Mutating an antibody Fv against a radical SAM protein

A tryptophan stands out on a strand of the target, a radical SAM protein from Bacillales, in a site it shares with two histidines and a helical stretch of charged and hydrophobic residues.

Target sequence: MADYRFVWNERLHIHLPELEREWELYSREVQARIIEEWELIRGRIPDLIMQLEQSINGKQAELNNEENFERSCLLNAQIAEYASRINDLHIWYRLNQELESRRHS

Starting Fv: VH: DVQLQESGPGLVKPSQSLSLTCSVTGYSITSGDADSWIRQFPGNKLEWMGYIYSDGLASFNPSLKSRFSITRDTSKNQFFLKLNSVTTEDTATYYCTRVDSRIHAMAFWGQGTSVTVSS VL: DIQLTQTTSSLSASLGDRVTISCRASQDVRKLLNWYQQKPDGTVKLLIYYASKLHSGVPSRFTASGSGRDYSLAISNLEQEDIATYFCQQSLISPYTFGGGTKLEIK

The predicted pose of the binder on its target:
Amino acid sequence: MADYRFVWNERLHIHLPELEREWELYSREVQARIIEEWELIRGRIPDLIMQLEQSINGKQAELNNEENFERSCLLNAQIAEYASRINDLHIWYRLNQELESRRHS
Amino acid sequence: DVQLQESGPGLVKPSQSLSLTCSVTGYSITSGDADSWIRQFPGNKLEWMGYIYSDGLASFNPSLKSRFSITRDTSKNQFFLKLNSVTTEDTATYYCTRVDSRIHAMAFWGQGTSVTVSS
Amino acid sequence: DIQLTQTTSSLSASLGDRVTISCRASQDVRKLLNWYQQKPDGTVKLLIYYASKLHSGVPSRFTASGSGRDYSLAISNLEQEDIATYFCQQSLISPYTFGGGTKLEIK
Repeated sequence: MADYRFVWNERLHIHLPELEREWELYSREVQARIIEEWELIRGRIPDLIMQLEQSINGKQAELNNEENFERSCLLNAQIAEYASRINDLHIWYRLNQELESRRHS
Repeated sequence: DVQLQESGPGLVKPSQSLSLTCSVTGYSITSGDADSWIRQFPGNKLEWMGYIYSDGLASFNPSLKSRFSITRDTSKNQFFLKLNSVTTEDTATYYCTRVDSRIHAMAFWGQGTSVTVSS
Repeated sequence: DIQLTQTTSSLSASLGDRVTISCRASQDVRKLLNWYQQKPDGTVKLLIYYASKLHSGVPSRFTASGSGRDYSLAISNLEQEDIATYFCQQSLISPYTFGGGTKLEIK
């Protein structure tokens, strides 16, 4: 079995890499396979961010006209959760840059 | 084995709503991947209509957003298409699909169901 | 929206031939391009994902390549069962658009 895997993340709706070794211990061929698989998966991230932003915009519009306190609190919590997912997706999206800079090229 | 099967009326009158069902075996619609609707117009043009993820978050083709929705019944392992205010331009073959999130592709397709919108 | 252009709408070839079908995107799709086969009875199967990767169960006579805006599908040793329409599809940005299709006929 491989010394790495891509594991489904329910909250972010993507598979995320889990490496069992230090990056530098993988052969160049394995590093290339990991990067290629991650490039495919992370290709969804910009679209996922856009979908979350659109959902936040809709909830913000509801919040602007909401008079019920309990419902306002729910909307705020949902907006905060979606914003947190967007932040996490941005962080994961940059993983490729870190791995690429550590390849000898 | 993964199977998807579309069902619903083959004929709908203009201005009415189109409702279709996708019945699924071989996976759970609450699993991590997404389900989608695709339609094919006369002349072979394919159009992606939208996705729904396992947690209910949905993404729609902007051209359909105000008229189109995807819902589901997780207890029956089914998901649904609803398209409001149809016109003859909505005449198409409708496919339901399973999207494999790891490969970014519609990995499994139903057989398709033909829908004609006419008076 | 990203447009995908399959310039050839139909092809005619003989059993055993090799054919190539092209797909050009209106912008770089970063290899997020898939190929589908639609049989005459309307059934659709995924053939290729991520520009060049063969989906499970697809015969090795199907190959594909490409990057940037230019992609191709090749079918070698054509068989009768390869009579179909072939579509490319980009998965980079919604709406996830399809090419117009290339119909393959065996003469």

HC and LC mark the binder's heavy and light chains, and residues without a prefix belong to the target. Numbering is sequential along each chain. Every structure here is predicted, and every change in binding is computed rather than measured.

1. What happens if the starting Fv, our working design, takes G to D at HC position 32 and D to T at HC position 55? The glycine grazes W8, while the aspartate hydrogen-bonds to H13, rests against it and forms a salt bridge with R85. The mutant is expected to be a much weaker binder and is dropped. No reliable pose emerges, so lost aspartate contacts and crowding near W8 both remain possible causes.

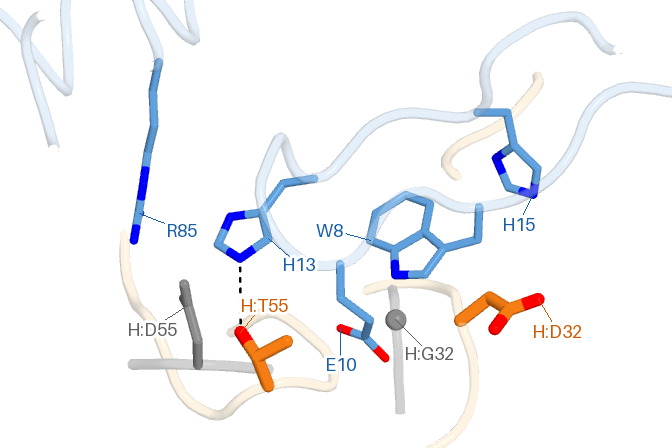
HC D to T at 55 and G to D at 32 near W8, H13 and R85, with old side chains gray, new ones orange and target residues blue. Throughout, dashed lines are the polar contacts of just the one model drawn; the description keeps to bonds found in a majority of the models.

2. What about three asparagines: S to N at HC position 54, V to N at HC position 99 and Y to N at LC position 96? Only the tyrosine has steady target contacts, touching and hydrogen-bonding to D47. Predicted affinity is about unchanged, and the working design stays. LC N96 loses D47, but HC N54 bonds to E10 and HC Y51 to R44 and Q51, which may compensate.

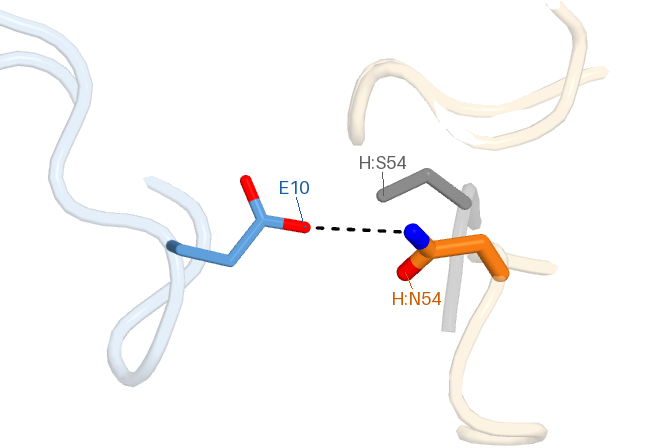
HC S to N at 54, beside E10.

3. How do two larger side chains fare, D to E at HC position 55 and Y to W at LC position 96? The aspartate engages H13 and R85, the tyrosine D47. This pair underperforms badly in silico, with no dependable pose. Charge and aromatic character are preserved, so added size at either position may be the trouble.

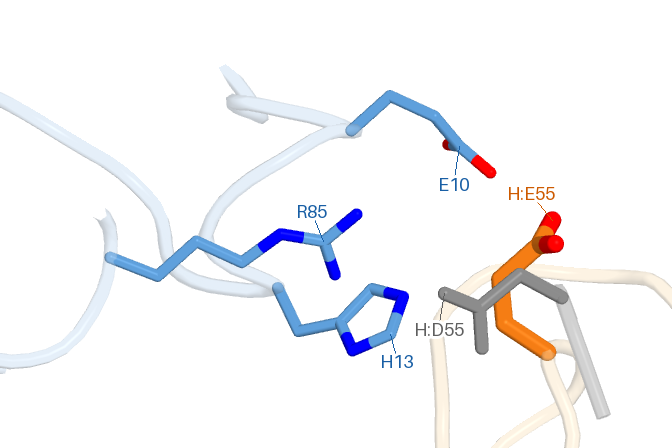
HC D to E at 55, with E10, H13 and R85.

4. What follows from Y to S at HC position 53 and I to Q at HC position 103? The tyrosine lies against R44 and L48, and the isoleucine brushes L40. Together the mutations are expected to reduce affinity sharply. The complex cannot be placed with confidence, but the polar replacements plausibly give up useful nonpolar contact.

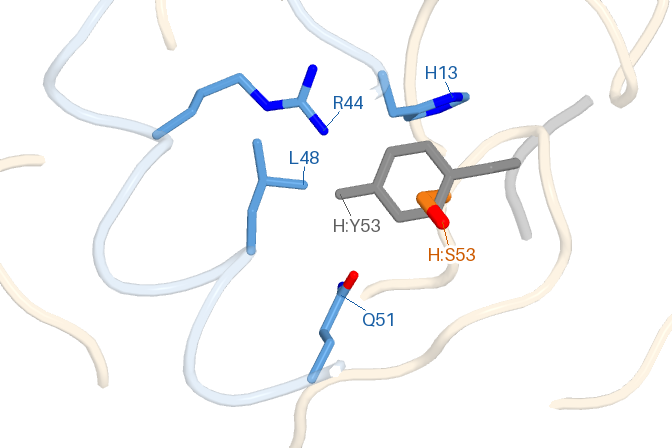
HC Y to S at 53, near R44 and L48.

5. And if D to T at HC position 55 is paired with Y to K at LC position 96? The old residues again contact H13, R85 and D47. A far weaker binder is expected, and its pose is uncertain. Lysine might in principle pair with D47, but nothing suggests that this makes up for what is removed.

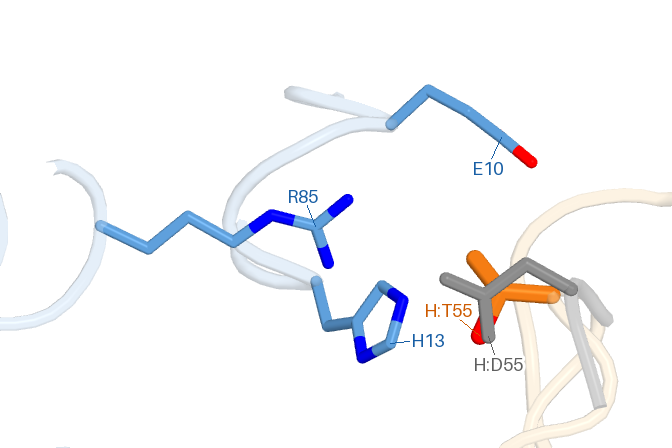
HC D to T at 55, overlaid on the earlier pose near H13 and R85.

6. What do D to Y at HC position 55 and R to P at HC position 102 do? The aspartate holds H13 and R85, while the arginine leans on H15 and pairs with E37. The mutant underperforms severely in silico. Without a trustworthy pose we can only infer why: two salt bridges become impossible, and proline may distort CDR-H3.

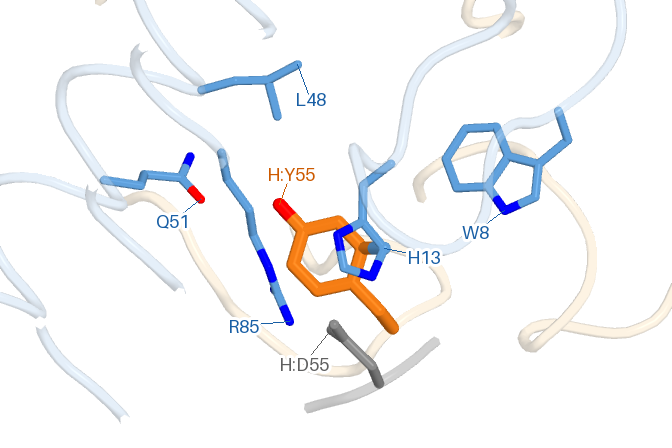
HC D to Y at 55, with W8, H13 and R85.

7. What if we remove two hydroxyls, through Y to I at HC position 53 and Y to F at LC position 96? The first tyrosine touches R44 and L48, and the second bonds to D47. This mutant is expected to be a stronger binder and becomes the working design. HC I53 only skims H13 and R44, while LC F96 still lies against D47. HC Y51 now bonds to D47, perhaps replacing the lost hydroxyl, and LC I93 reaches M50.

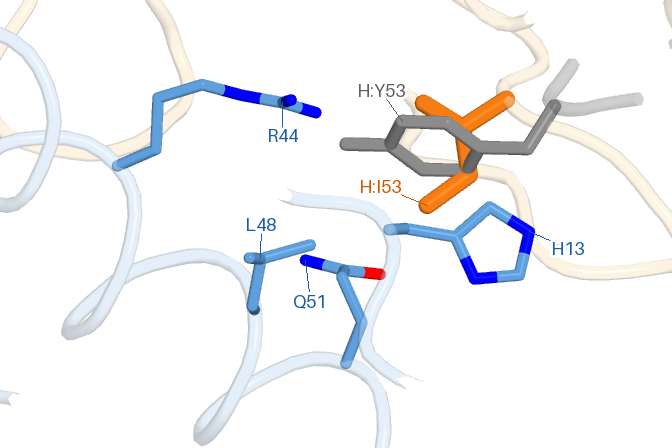
HC Y to I at 53, among H13, R44 and L48.

8. Where do I to F at HC position 53 and L to V at LC position 92 take us? Both old residues make only glancing contacts, the isoleucine with H13 and R44, the leucine with G43 and D47. The pair is expected to enhance affinity, and both are kept. HC F53 settles against W8 and H13, HC S54 and the HC D55 backbone bond to E10, and LC V92 touches as lightly as before. Aromatic packing is a plausible reason, though neither mutation is tested alone.

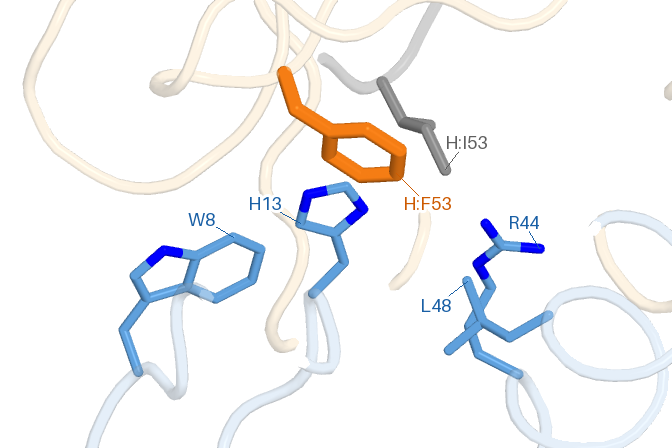
HC I to F at 53, with W8, H13, R44 and L48.

9. What comes of I to D at HC position 29, S to N at HC position 59 and I to Y at LC position 93? HC I29 has no steady target contact, HC S59 brushes Q51, and LC I93 meets D47 and M50. The mutant outperforms the working design in silico and replaces it. LC Y93 covers P46 as well, and the LC V92 backbone bonds to R44, although the E10 bonds disappear. The broader ring may be responsible, but the HC mutations, which add no contacts, could contribute indirectly.

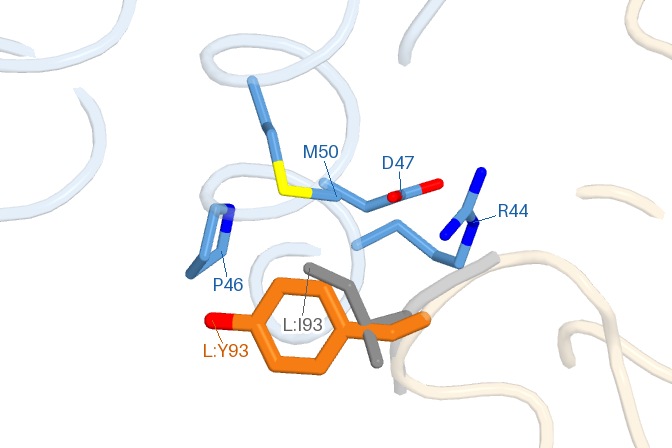
LC I to Y at 93, with R44, P46, D47 and M50.

10. How does the interface respond to D to H at HC position 55, R to Y at LC position 30 and Y to D at LC position 50? The old residues contact H13, the G43 backbone and L40, respectively. Affinity is expected to fall steeply, and no convincing pose is found. A carboxylate beside hydrophobic L40 could be costly, as could losing either hydrogen bond at the other positions.

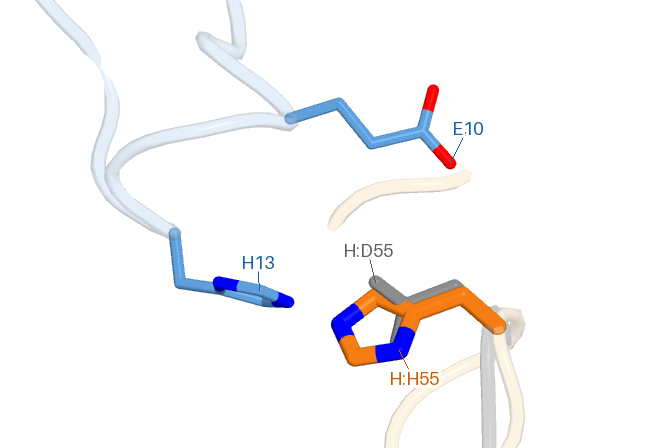
HC D to H at 55, overlaid on the earlier pose beside E10 and H13.

11. What is the effect of R to A at HC position 102 with Y to F at LC position 93? The arginine now bonds to the F6 backbone and touches H15, while the tyrosine covers P46, D47 and M50. The mutant is expected to be a weaker binder. LC F93 keeps all three neighbours, but HC A102 merely grazes H15, L40 and I41. Losing the arginine seems the likelier cause, though the bond from LC V92 to R44 also goes.

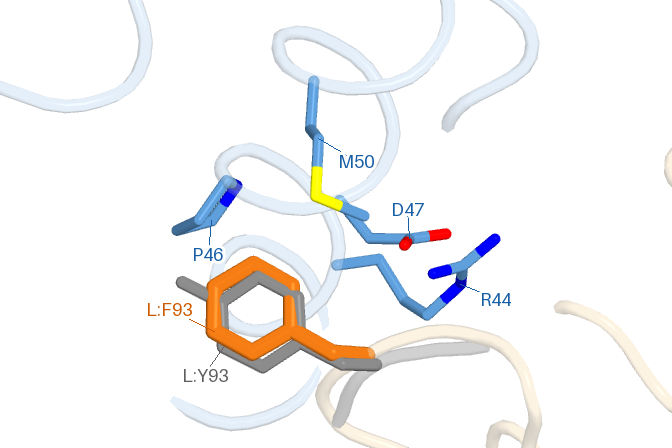
LC Y to F at 93, near P46, D47 and M50.

12. What should we expect from S to R at HC position 101, L to T at LC position 32 and F to Q at LC position 96? The serine skims W8 and H15, the leucine touches G43, and the phenylalanine now rests on R44. In silico, the mutant underperforms. HC R101 presses against W8 and H15 and LC T32 retains G43, but LC Q96 hardly reaches R44. HC F53 also loses W8, so the new contacts may come at the expense of existing ones.

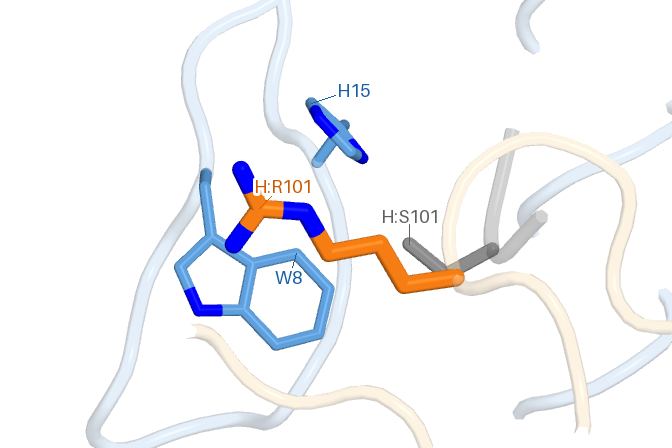
HC S to R at 101, beside W8 and H15.

13. How about L to S at HC position 57 and S to R at LC position 94? The leucine sits against H13, and the serine bonds to Q51 and, through its backbone, to D47. These mutations are expected to reduce affinity greatly. The pose is unresolved, but uncovering H13 or forcing a long side chain into a small polar space could explain it.

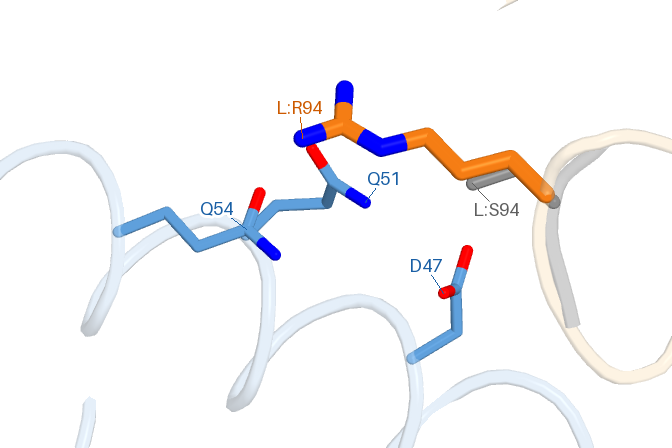
LC S to R at 94, overlaid on the earlier pose with D47, Q51 and Q54.

14. What happens with smaller side chains, S to A at LC position 91 and Y to S at LC position 93? The serine just reaches R44, while the tyrosine spans P46, D47 and M50. A weaker binder is expected. LC A91 still brushes R44, but LC S93 keeps only a faint contact with D47, and LC V92 and LC F96 lose their hold on R44. The missing ring probably matters most.

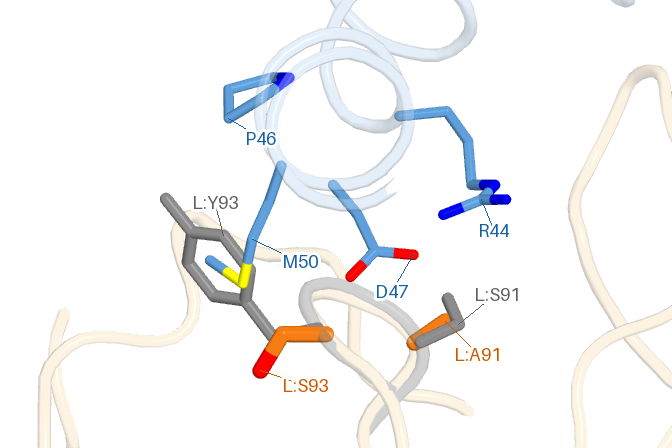
LC Y to S at 93 and S to A at 91, with R44, P46, D47 and M50.

15. What do R to K at LC position 30 and F to E at LC position 96 bring? The arginine bonds to the G43 backbone, and the phenylalanine lies against R44. The mutant underperforms in silico by a wide margin. LC K30 only grazes the target's Y93, LC E96 forms no salt bridge with R44, and LC Y93 loses P46 and D47. Repulsion between the glutamate and nearby D47 may unsettle the loop.

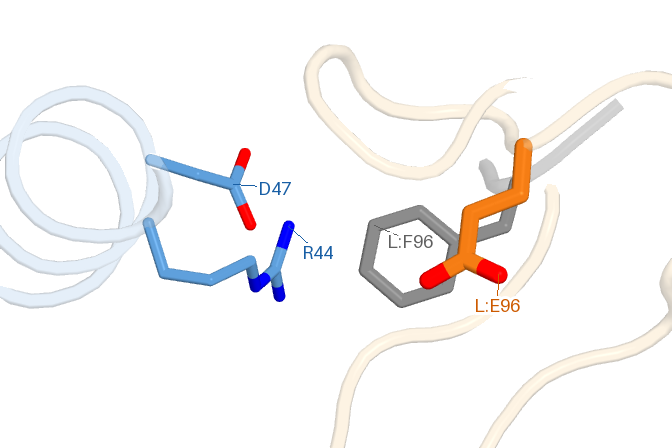
LC F to E at 96, with R44 and D47.

The best design overall is mutant 9, expected to be a far stronger binder than the start. It carries HC D29, HC F53 and HC N59, together with LC V92, LC Y93 and LC F96.

Final Fv: VH: DVQLQESGPGLVKPSQSLSLTCSVTGYSDTSGDADSWIRQFPGNKLEWMGYIFSDGLANFNPSLKSRFSITRDTSKNQFFLKLNSVTTEDTATYYCTRVDSRIHAMAFWGQGTSVTVSS VL: DIQLTQTTSSLSASLGDRVTISCRASQDVRKLLNWYQQKPDGTVKLLIYYASKLHSGVPSRFTASGSGRDYSLAISNLEQEDIATYFCQQSVYSPFTFGGGTKLEIK

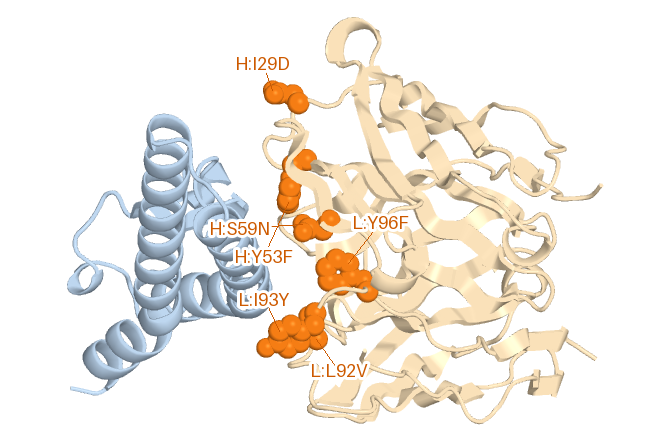
The final complex, with the target pale blue, the binder pale orange and side chains that differ from the start as orange spheres.

So what does this target want? Along its strands, the predictions favor phenylalanine at HC 53 against W8 and H13, aspartate at HC 55 and leucine at HC 57 around H13, and arginine at HC 102 reaching F6 and H15. Along the helical stretch, they favor aromatic rings at LC 93, over P46, D47 and M50, and at LC 96, where phenylalanine meets R44. A small serine at LC 94 and histidine at HC 104 supply hydrogen bonds, while LC Y49 and LC Y50 cover L40.

The predictions argue against replacing HC D55, shrinking HC 102 or LC 93, enlarging LC 94, or putting a charge at LC 96. Because every mutant combines several mutations, each of these preferences remains an inference.